# A nanobody against a TfoX/Sxy family protein

The surface this nanobody covers is mostly helical, with acidic side chains lying among leucines and a methionine. It belongs to a TfoX/Sxy family protein from Chloroflexota, shown here as what may be a single domain.

Target: MRPVGKLANLGPKSTQWLEAVGIRTEDDLEELGAVEAYRRVKARYPGRVSLNLLWALQGALLDLPWNEIPPDMKEKLRKEFGLGGLNQGIHDHRQKDKS

Starting nanobody: DVQLVESGGGLVQPGGSLRLSCAASGRTISRLAMGWFRQAPGKEREFVVAISSSGRTYDAVSLEGRFTISRDNAKNTVYLQINSLRPEDTAVYYCASGLPIGLFRVNRVDSAFYWGQGTLVTVSS

Here is the predicted structure of the unmutated complex.
Amino acid sequence: MRPVGKLANLGPKSTQWLEAVGIRTEDDLEELGAVEAYRRVKARYPGRVSLNLLWALQGALLDLPWNEIPPDMKEKLRKEFGLGGLNQGIHDHRQKDKS
Amino acid sequence: DVQLVESGGGLVQPGGSLRLSCAASGRTISRLAMGWFRQAPGKEREFVVAISSSGRTYDAVSLEGRFTISRDNAKNTVYLQINSLRPEDTAVYYCASGLPIGLFRVNRVDSAFYWGQGTLVTVSS
């Protein structure tokens, strides 16, 4: 399991913020997605984070520098953020463990 | 950027099996979550299966475990194994990347940023 601090764009400060909201590994971030991770960090640290964190999180998931996130991708991320919070537990999806 | 090319589609009889391939180029996909989606005629694109960067897999419950994703990082390729094929599985199947395996938000799963051209699977009655 890769710690979030090993991902692109994420340094000591962003790692600290992510861990404070329970996001410690790449798997944790992949399961929540960049938008929900950003929403949780922003809620925990109001006034301290900007949309640059959202770009950084999406870039971490794509292994891209945060400043190379295409404009159409930024638009999709903003739309997703505007749709509100995560609706937990009402999904047609399941995780299949490999074990 | 990443280019995704699906192959292996075709005509198959109900009850049959099929394996689709998605060859990636432009970037190594070993650190990326990857997924398969499908779009039947007249329907919206829907999620089928995904694989995380660490190899965890996720599937749509409605598909009853008939769809299995795997990856071969040495070949920069992901696969979709489809078993017990049914006429309702007739669709264009797309390989995708660039979305979180953010599996708590159903309507977000179909918002991948990178898509292949698709490969047609037809299950004859």

All structures and outcomes here are computed predictions about the interface, not measurements. Numbering runs sequentially along each chain, without an antibody scheme. Substitutions are always in the binder, and each mutant is built on and compared with the reference, the best design so far.

## Around the target's Glu31 and Asp63

Problem: Does R31T/L103F give the target a stronger predicted partner than the reference?

Solution: No, a far weaker one. In the reference, CDR1 Arg31 forms a salt bridge with target Asp63, despite lying near target Arg2, and CDR3 Leu103 hydrogen-bonds to target Glu31, backbone to backbone. Threonine cannot form that bridge and phenylalanine adds bulk, but the mutant cannot be placed reliably, so the cause stays open.

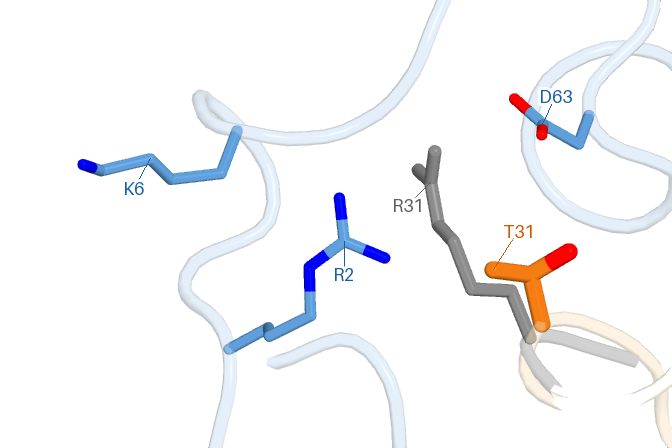
R31T laid onto the reference pose near target Arg2, Lys6 and Asp63, with old side chains gray, new ones orange and target residues blue. Here and below, any dashes link polar atoms that lie close in one sampled model; the discussion ignores those that don't recur across predictions.

Problem: Evaluate L103M/F104Y: is the predicted binder better, worse or equivalent?

Solution: Worse. Met103 loses the backbone bond to target Glu31, though binder Gly102 gains one. Phe104 rests against that glutamate, whereas Tyr104 meets target Leu32 and hydrogen-bonds to target Arg40. The new bonds apparently do not repay the rearrangement.

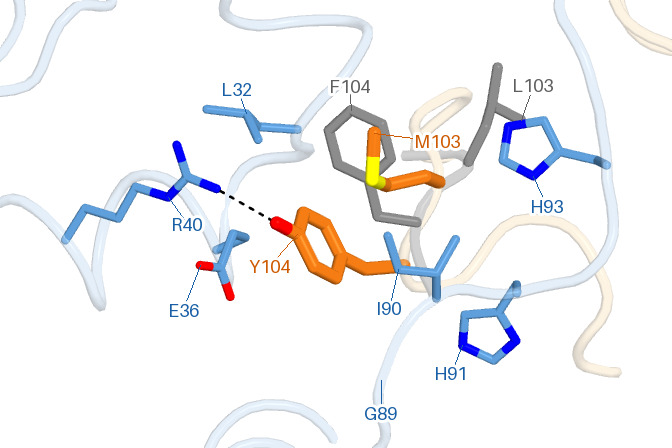
L103M/F104Y with target residues including Leu32, Glu36 and Arg40.

Problem: Does Y58T/G98E retain, exceed or fall short of the reference's predicted binding?

Solution: It falls far short. In the reference, CDR2 Tyr58 hydrogen-bonds to target Glu31 and leans on it and target Gln95, while CDR3 Gly98 grazes target Leu62. The mutant has no dependable placement. A glutamate may fit poorly beside that leucine, but its effect cannot be separated from losing the tyrosine.

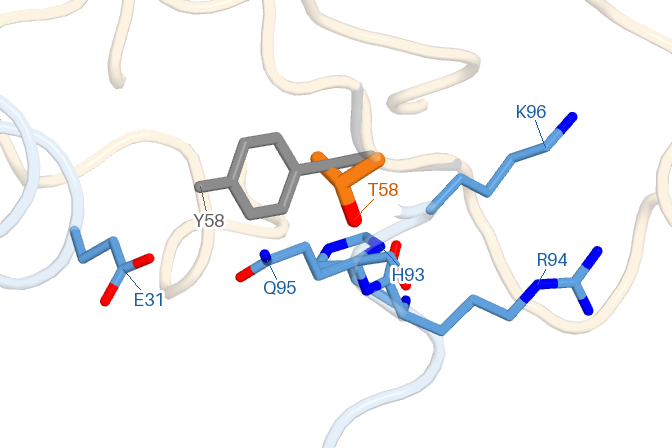
Y58T laid onto the reference pose near target Glu31 and Gln95.

## CDR3 and the helix bearing Lys76

Problem: Is Y58K/P100L predicted to lose grip on the target?

Solution: No, its modelled grip tightens, and it becomes the reference. Pro100 only brushes target Gly33, Ala34 and Gln58, whereas Leu100 settles against target Lys76 and Leu77, plausibly giving CDR3 a hydrophobic foothold. Lys58 makes no lasting contact, so the Tyr58 contacts are dispensable in this pairing.

The binder also shifts. Its Arg31 gains a salt bridge with target Glu26, its Ala33 gains a backbone hydrogen bond and close contact with target Glu30, and its Phe113 leaves target Leu77. Neither substitution can take sole credit.

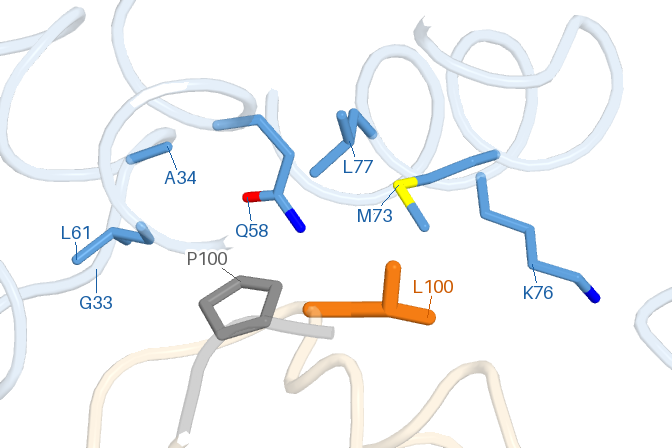
P100L with target residues including Gln58, Lys76 and Leu77.

Problem: In what direction, if any, does R56E/L100W move predicted binding?

Solution: Sharply downward. In the reference, CDR2 Arg56 forms salt bridges with target Asp27 and Glu31, which a glutamate would likely repel. Tryptophan may also be too large for the place Leu100 holds against target Lys76 and Leu77. With no reliable model of the complex, both explanations are inferences.

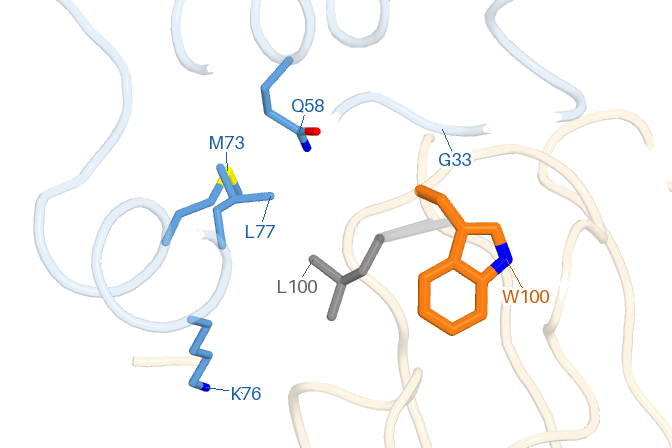
L100W with target residues including Met73, Lys76 and Leu77.

Problem: Does G98P/L99Y hurt predicted binding?

Solution: Yes, badly. Tyr99 keeps the backbone hydrogen bond that Leu99 makes to target Gln58 and adds contact with target Met73, Lys76 and Leu77. However, Pro98 loses the glycine's light touch on target Leu62, binder Ala33 lets go of target Glu30, and binder Leu103 loses its backbone bond to target Glu31. A rigid proline or a bulky ring may distort the loop.

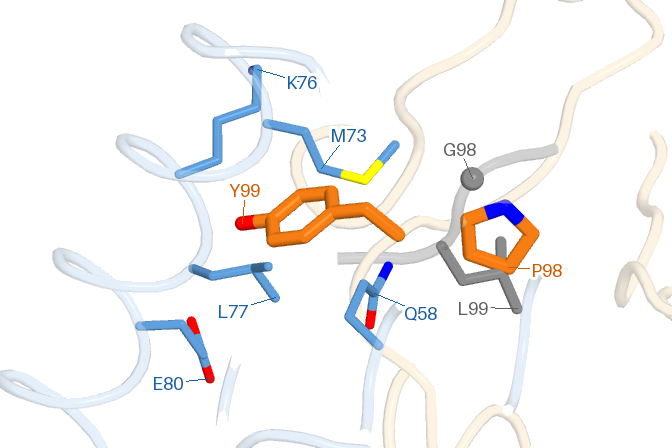
G98P/L99Y, with the old binder laid onto the new pose, near target Gln58, Met73, Lys76 and Leu77.

Problem: Is L103E/F113A expected to be a stronger partner than the reference?

Solution: No, a much weaker one. Leu103 by now pairs with the backbone of target Glu30 and Glu31, and Phe113, late in CDR3, covers target Pro70, Asp72, Met73 and Lys76. The mutant's placement is uncertain. Putting an acid among acids and removing a broad ring could each be costly.

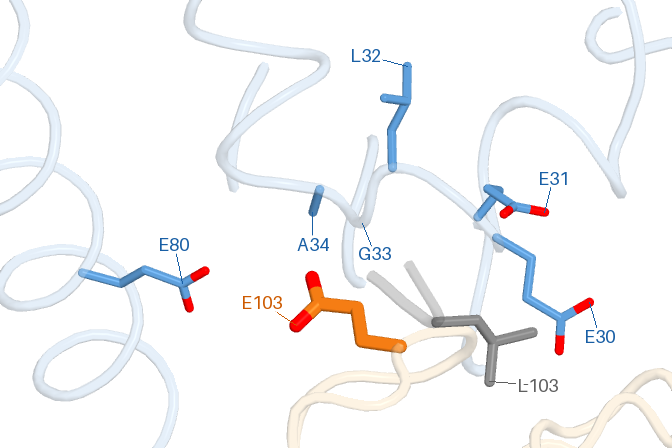
L103E with target residues including Glu30, Glu31 and Leu32.

## The acidic patch and its surroundings

Problem: Evaluate S54D/R56T: better, worse or equivalent in predicted binding?

Solution: Far worse. CDR2 Ser54 hydrogen-bonds to target Asp27, and Arg56 bridges to target Asp27 and Glu31. Neither replacement holds a contact, the binder shifts, and its Ala33 loses the bond to target Glu30. Adding a negative charge while removing a positive one probably suits this patch poorly.

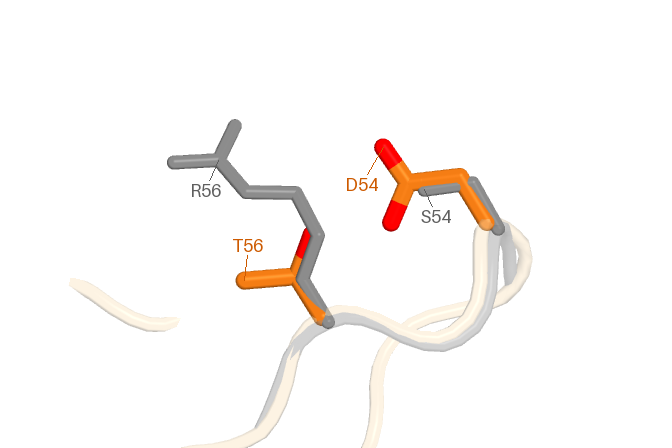
S54D/R56T, with the old binder laid onto the new pose and no target residue close enough to draw.

Problem: Does S52T/G98D retain, exceed or fall short of the reference's computed binding?

Solution: It falls short. CDR2 Ser52 skims target Glu30, and Thr52 skims target Asp27 as well. Asp98 presses on target Leu62, which glycine only grazes, an unpromising setting for a charge. As the binder shifts, its Ser53 gains a hydrogen bond to target Glu26, but its Arg31 loses that partner and its Ala33 leaves target Glu30.

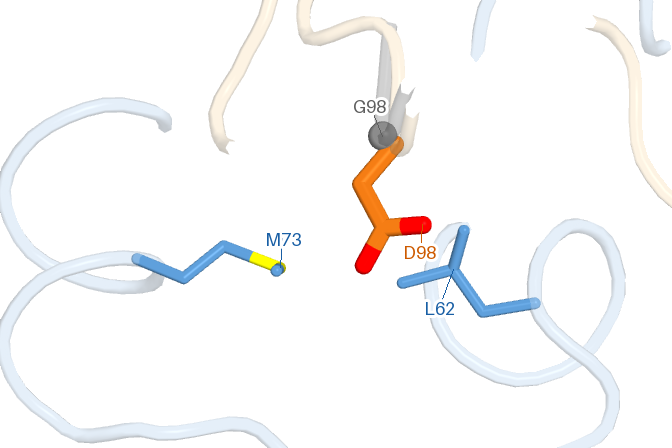
G98D beside target Leu62 and Met73.

Problem: Would R105Y/F113Y loosen the modelled grip?

Solution: No, the grip is predicted to tighten, and this mutant becomes the reference. In CDR3, Tyr105 trades the arginine's salt bridge with target Glu36 for contact with target Leu32. Tyr113 keeps the phenylalanine's contacts with target Pro70, Asp72, Met73 and Lys76 and adds a hydrogen bond to Asp72. Either could account for the gain.

Elsewhere, binder Arg27 gains a bond to the backbone of target Asp63, and binder Arg56 nestles against target Asp27. Binder Arg31, Phe104 and Tyr114 give up their bridge or packing with target Glu26, Glu31 and Met73, respectively.

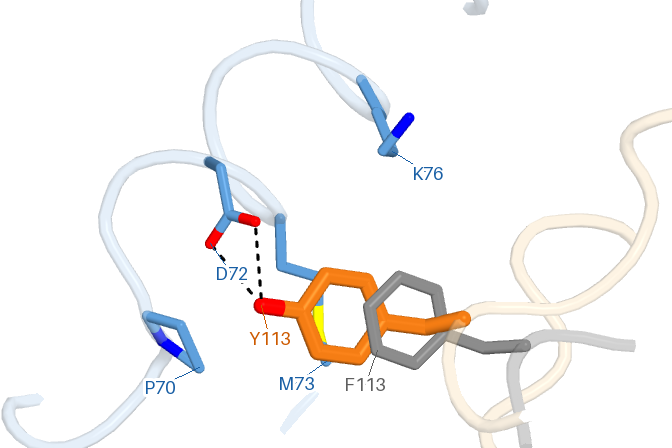
F113Y with target Pro70, Asp72, Met73 and Lys76.

Problem: Which way, if any, does S53R/T57E move predicted binding?

Solution: It stays about level, and the reference stands. CDR2 Ser53 hydrogen-bonds to target Glu26 and Glu30. Arg53 keeps the backbone bond to Glu30, forms salt bridges with target Glu26 and Asp63, and reaches target Leu61. Position 57 makes no stable contact either way. The gains may be offset as binder Arg27 and Gly102 lose bonds to the backbone of target Asp63 and Leu32, respectively.

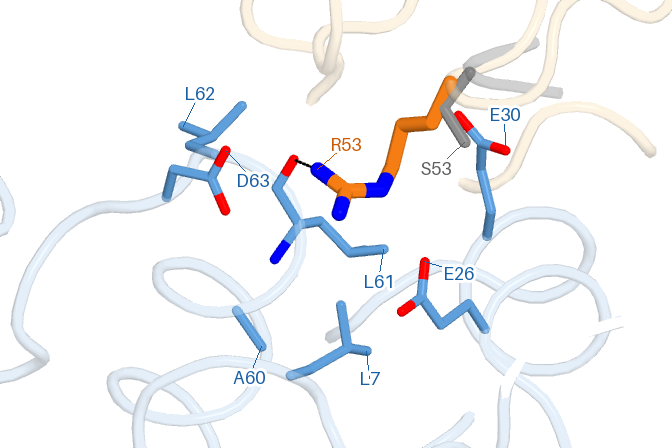
S53R with target residues including Glu26, Glu30, Leu61 and Asp63.

Problem: Does R27K/G55D hurt computed binding?

Solution: No, predicted binding is essentially unchanged, and the reference stays. In CDR1, Lys27 preserves the arginine's hydrogen bonds to the backbone of target Leu62 and Asp63, losing only its contact with target Leu64. CDR2 position 55 has no settled contact as glycine or aspartate, which may explain why an acid is tolerated there.

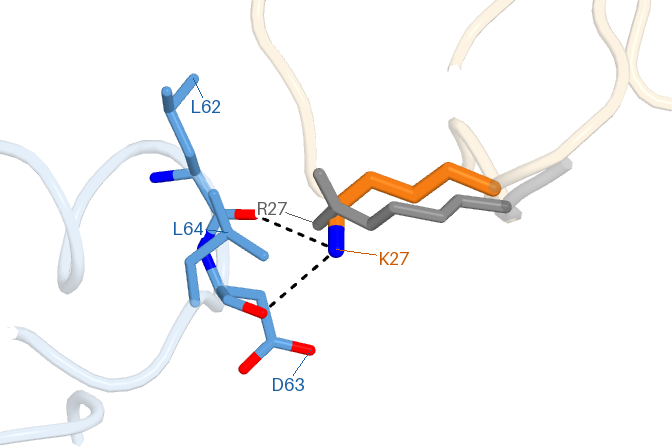
R27K beside target Leu62, Asp63 and Leu64.

## Along CDR3, from Leu99 to Tyr114

Problem: Does L99M/Y114S offer the target a stronger predicted partner?

Solution: No, a far weaker one. Met99 loses the leucine's backbone bond to target Gln58, and Ser114 loses the tyrosine's faint contact with target Leu64 and Met73. The binder shifts, its Arg27 releasing target Asp63 and its Tyr113 leaving target Pro70. The original side chains may help by supporting the loop's shape.

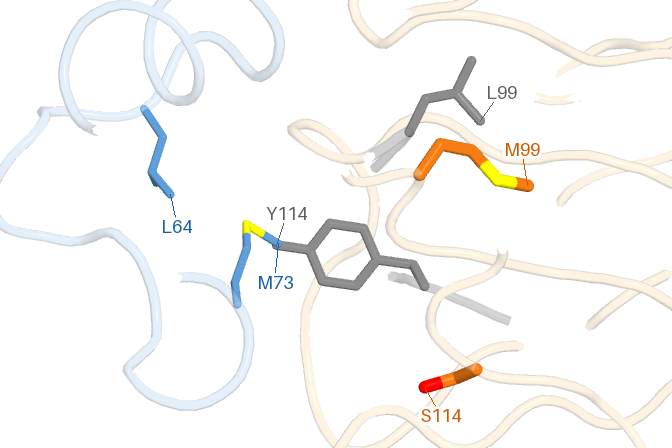
L99M/Y114S near target Leu64 and Met73.

Problem: Evaluate K58Y/Y113H: is the modelled binder better, worse or equivalent?

Solution: Much worse. Of the Tyr113 contacts, the smaller His113 keeps only target Met73. Unlike Lys58, the restored Tyr58 touches target Ile90 and Asp92, and binder Thr57 and Asp59 pair with the backbone of that same tail. The binder shifts, and its Arg27, Gly102 and Leu103 each lose a contact, while its Arg56 nears the like-charged target Arg94. Holding the tail seems a poor exchange.

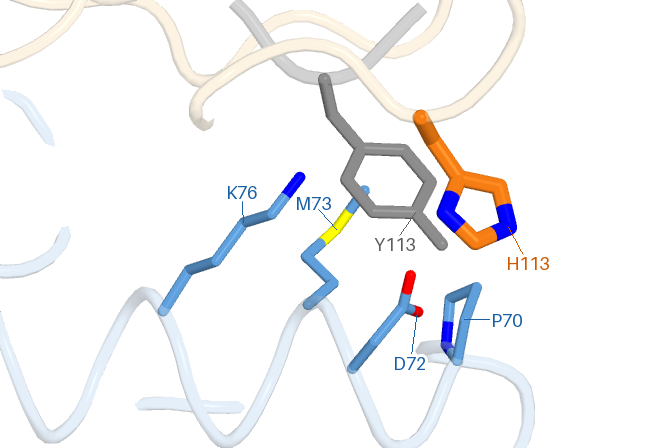
Y113H with target Pro70, Asp72, Met73 and Lys76.

Problem: Does L103T/Y114L retain, exceed or fall short of the reference's predicted binding?

Solution: It falls far short. Thr103 keeps the backbone bond to target Glu30 but loses the leucine's bond and packing with target Glu31, which binder Phe104 now touches. Leu114 lacks the tyrosine's slight contacts, the binder shifts, and its Arg56 packs less closely with target Asp27. Branching next to the backbone may hinder the pairing at 103.

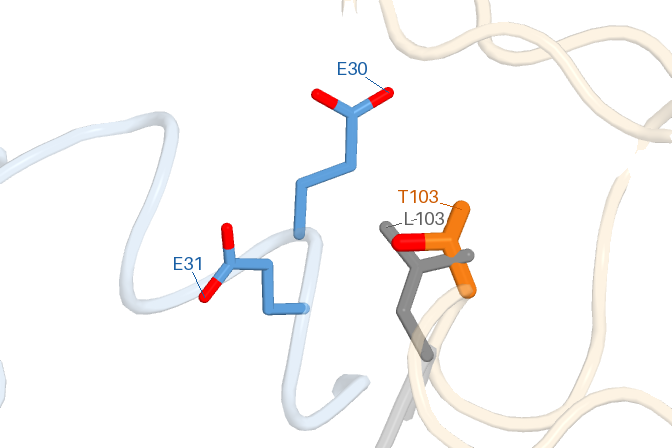
L103T beside target Glu30 and Glu31.

Problem: Is L100I/G102P expected to lose grip on the target?

Solution: Yes, its predicted grip loosens. Ile100 keeps the leucine's contacts with target Lys76 and Leu77, so suspicion falls on the proline, which has no backbone NH to donate. Pro102 touches target Leu32, Gly33 and Leu86 but loses the glycine's backbone bond to Leu32. Binder Leu103 also loses its hold on target Glu30 and Glu31.

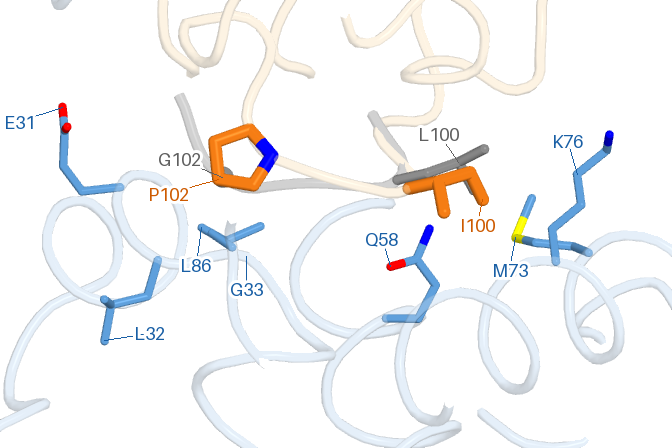
L100I/G102P with target residues including Leu32, Gly33, Lys76 and Leu86.

Problem: In what direction, if any, does Y113L/Y114K move predicted binding?

Solution: Steeply downward. Leu113 keeps only target Met73, lacking the tyrosine's breadth and hydroxyl, and Lys114 loses the light contacts of Tyr114. The binder shifts, and its Arg27, Arg56 and Leu99 lose contacts with target Asp63, Asp27 and Gln58, respectively. The two rings may help seat the whole binder.

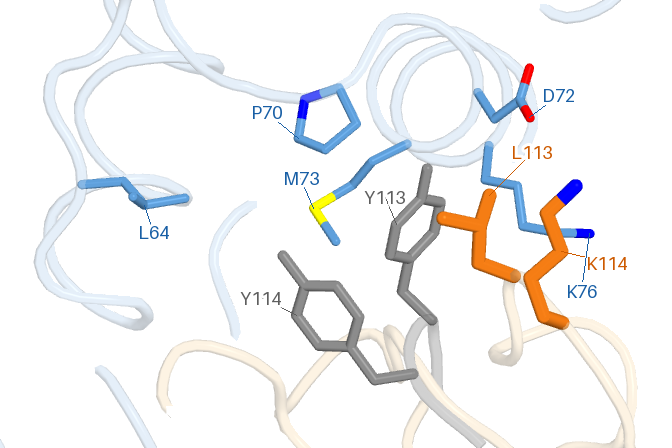
Y113L/Y114K with target Leu64, Pro70, Asp72, Met73 and Lys76.

## What the target wants

The best design carries Y58K/P100L/R105Y/F113Y and is predicted to bind far better than the start.

Final nanobody: DVQLVESGGGLVQPGGSLRLSCAASGRTISRLAMGWFRQAPGKEREFVVAISSSGRTKDAVSLEGRFTISRDNAKNTVYLQINSLRPEDTAVYYCASGLLIGLFYVNRVDSAYYWGQGTLVTVSS

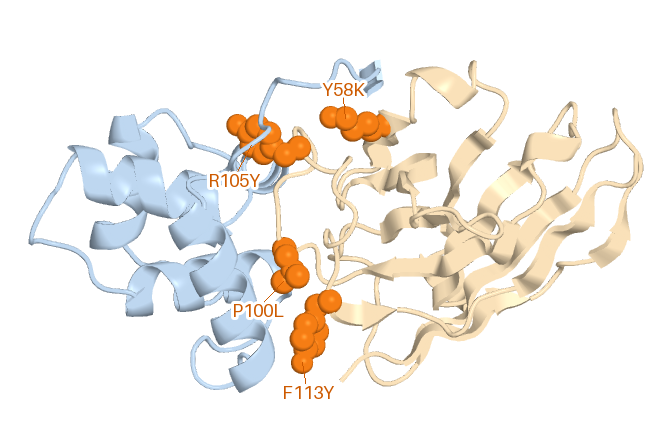
The final complex, with the target pale blue, the binder pale orange and side chains that differ from the start as orange spheres.

Because substitutions come in pairs, the preferences at single positions are inferences. At the acidic patch, the predictions favor positive charges and hydrogen-bond donors: binder Arg56 at target Asp27 and Glu31, Ser53 and Ser54 at target Glu26, Glu30 and Asp27, and Arg31 at target Asp63. Binder 27 accepts arginine or lysine against the target backbone, and binder Arg108 bridges to target Glu80.

In CDR3, they favor binder Gly102, Leu103 and Phe104 pairing with the backbone of target Glu30 to Leu32. Around that pairing they favor a medium-sized hydrophobic side chain at binder 100 for target Lys76 and Leu77, and tyrosines at binder 105 for target Leu32 and at 113 for target Pro70, Asp72, Met73 and Lys76.

They disfavor acids at binder 54, 56 and 103, proline at 102, tryptophan at 100 and smaller side chains at 113. Every mutant that replaces binder Gly98, Leu99, Leu103 or Tyr114 also fares worse, so even lightly touching residues deserve caution. Above all, the predictions disfavor extra contacts won at the expense of the CDR3 backbone pairing.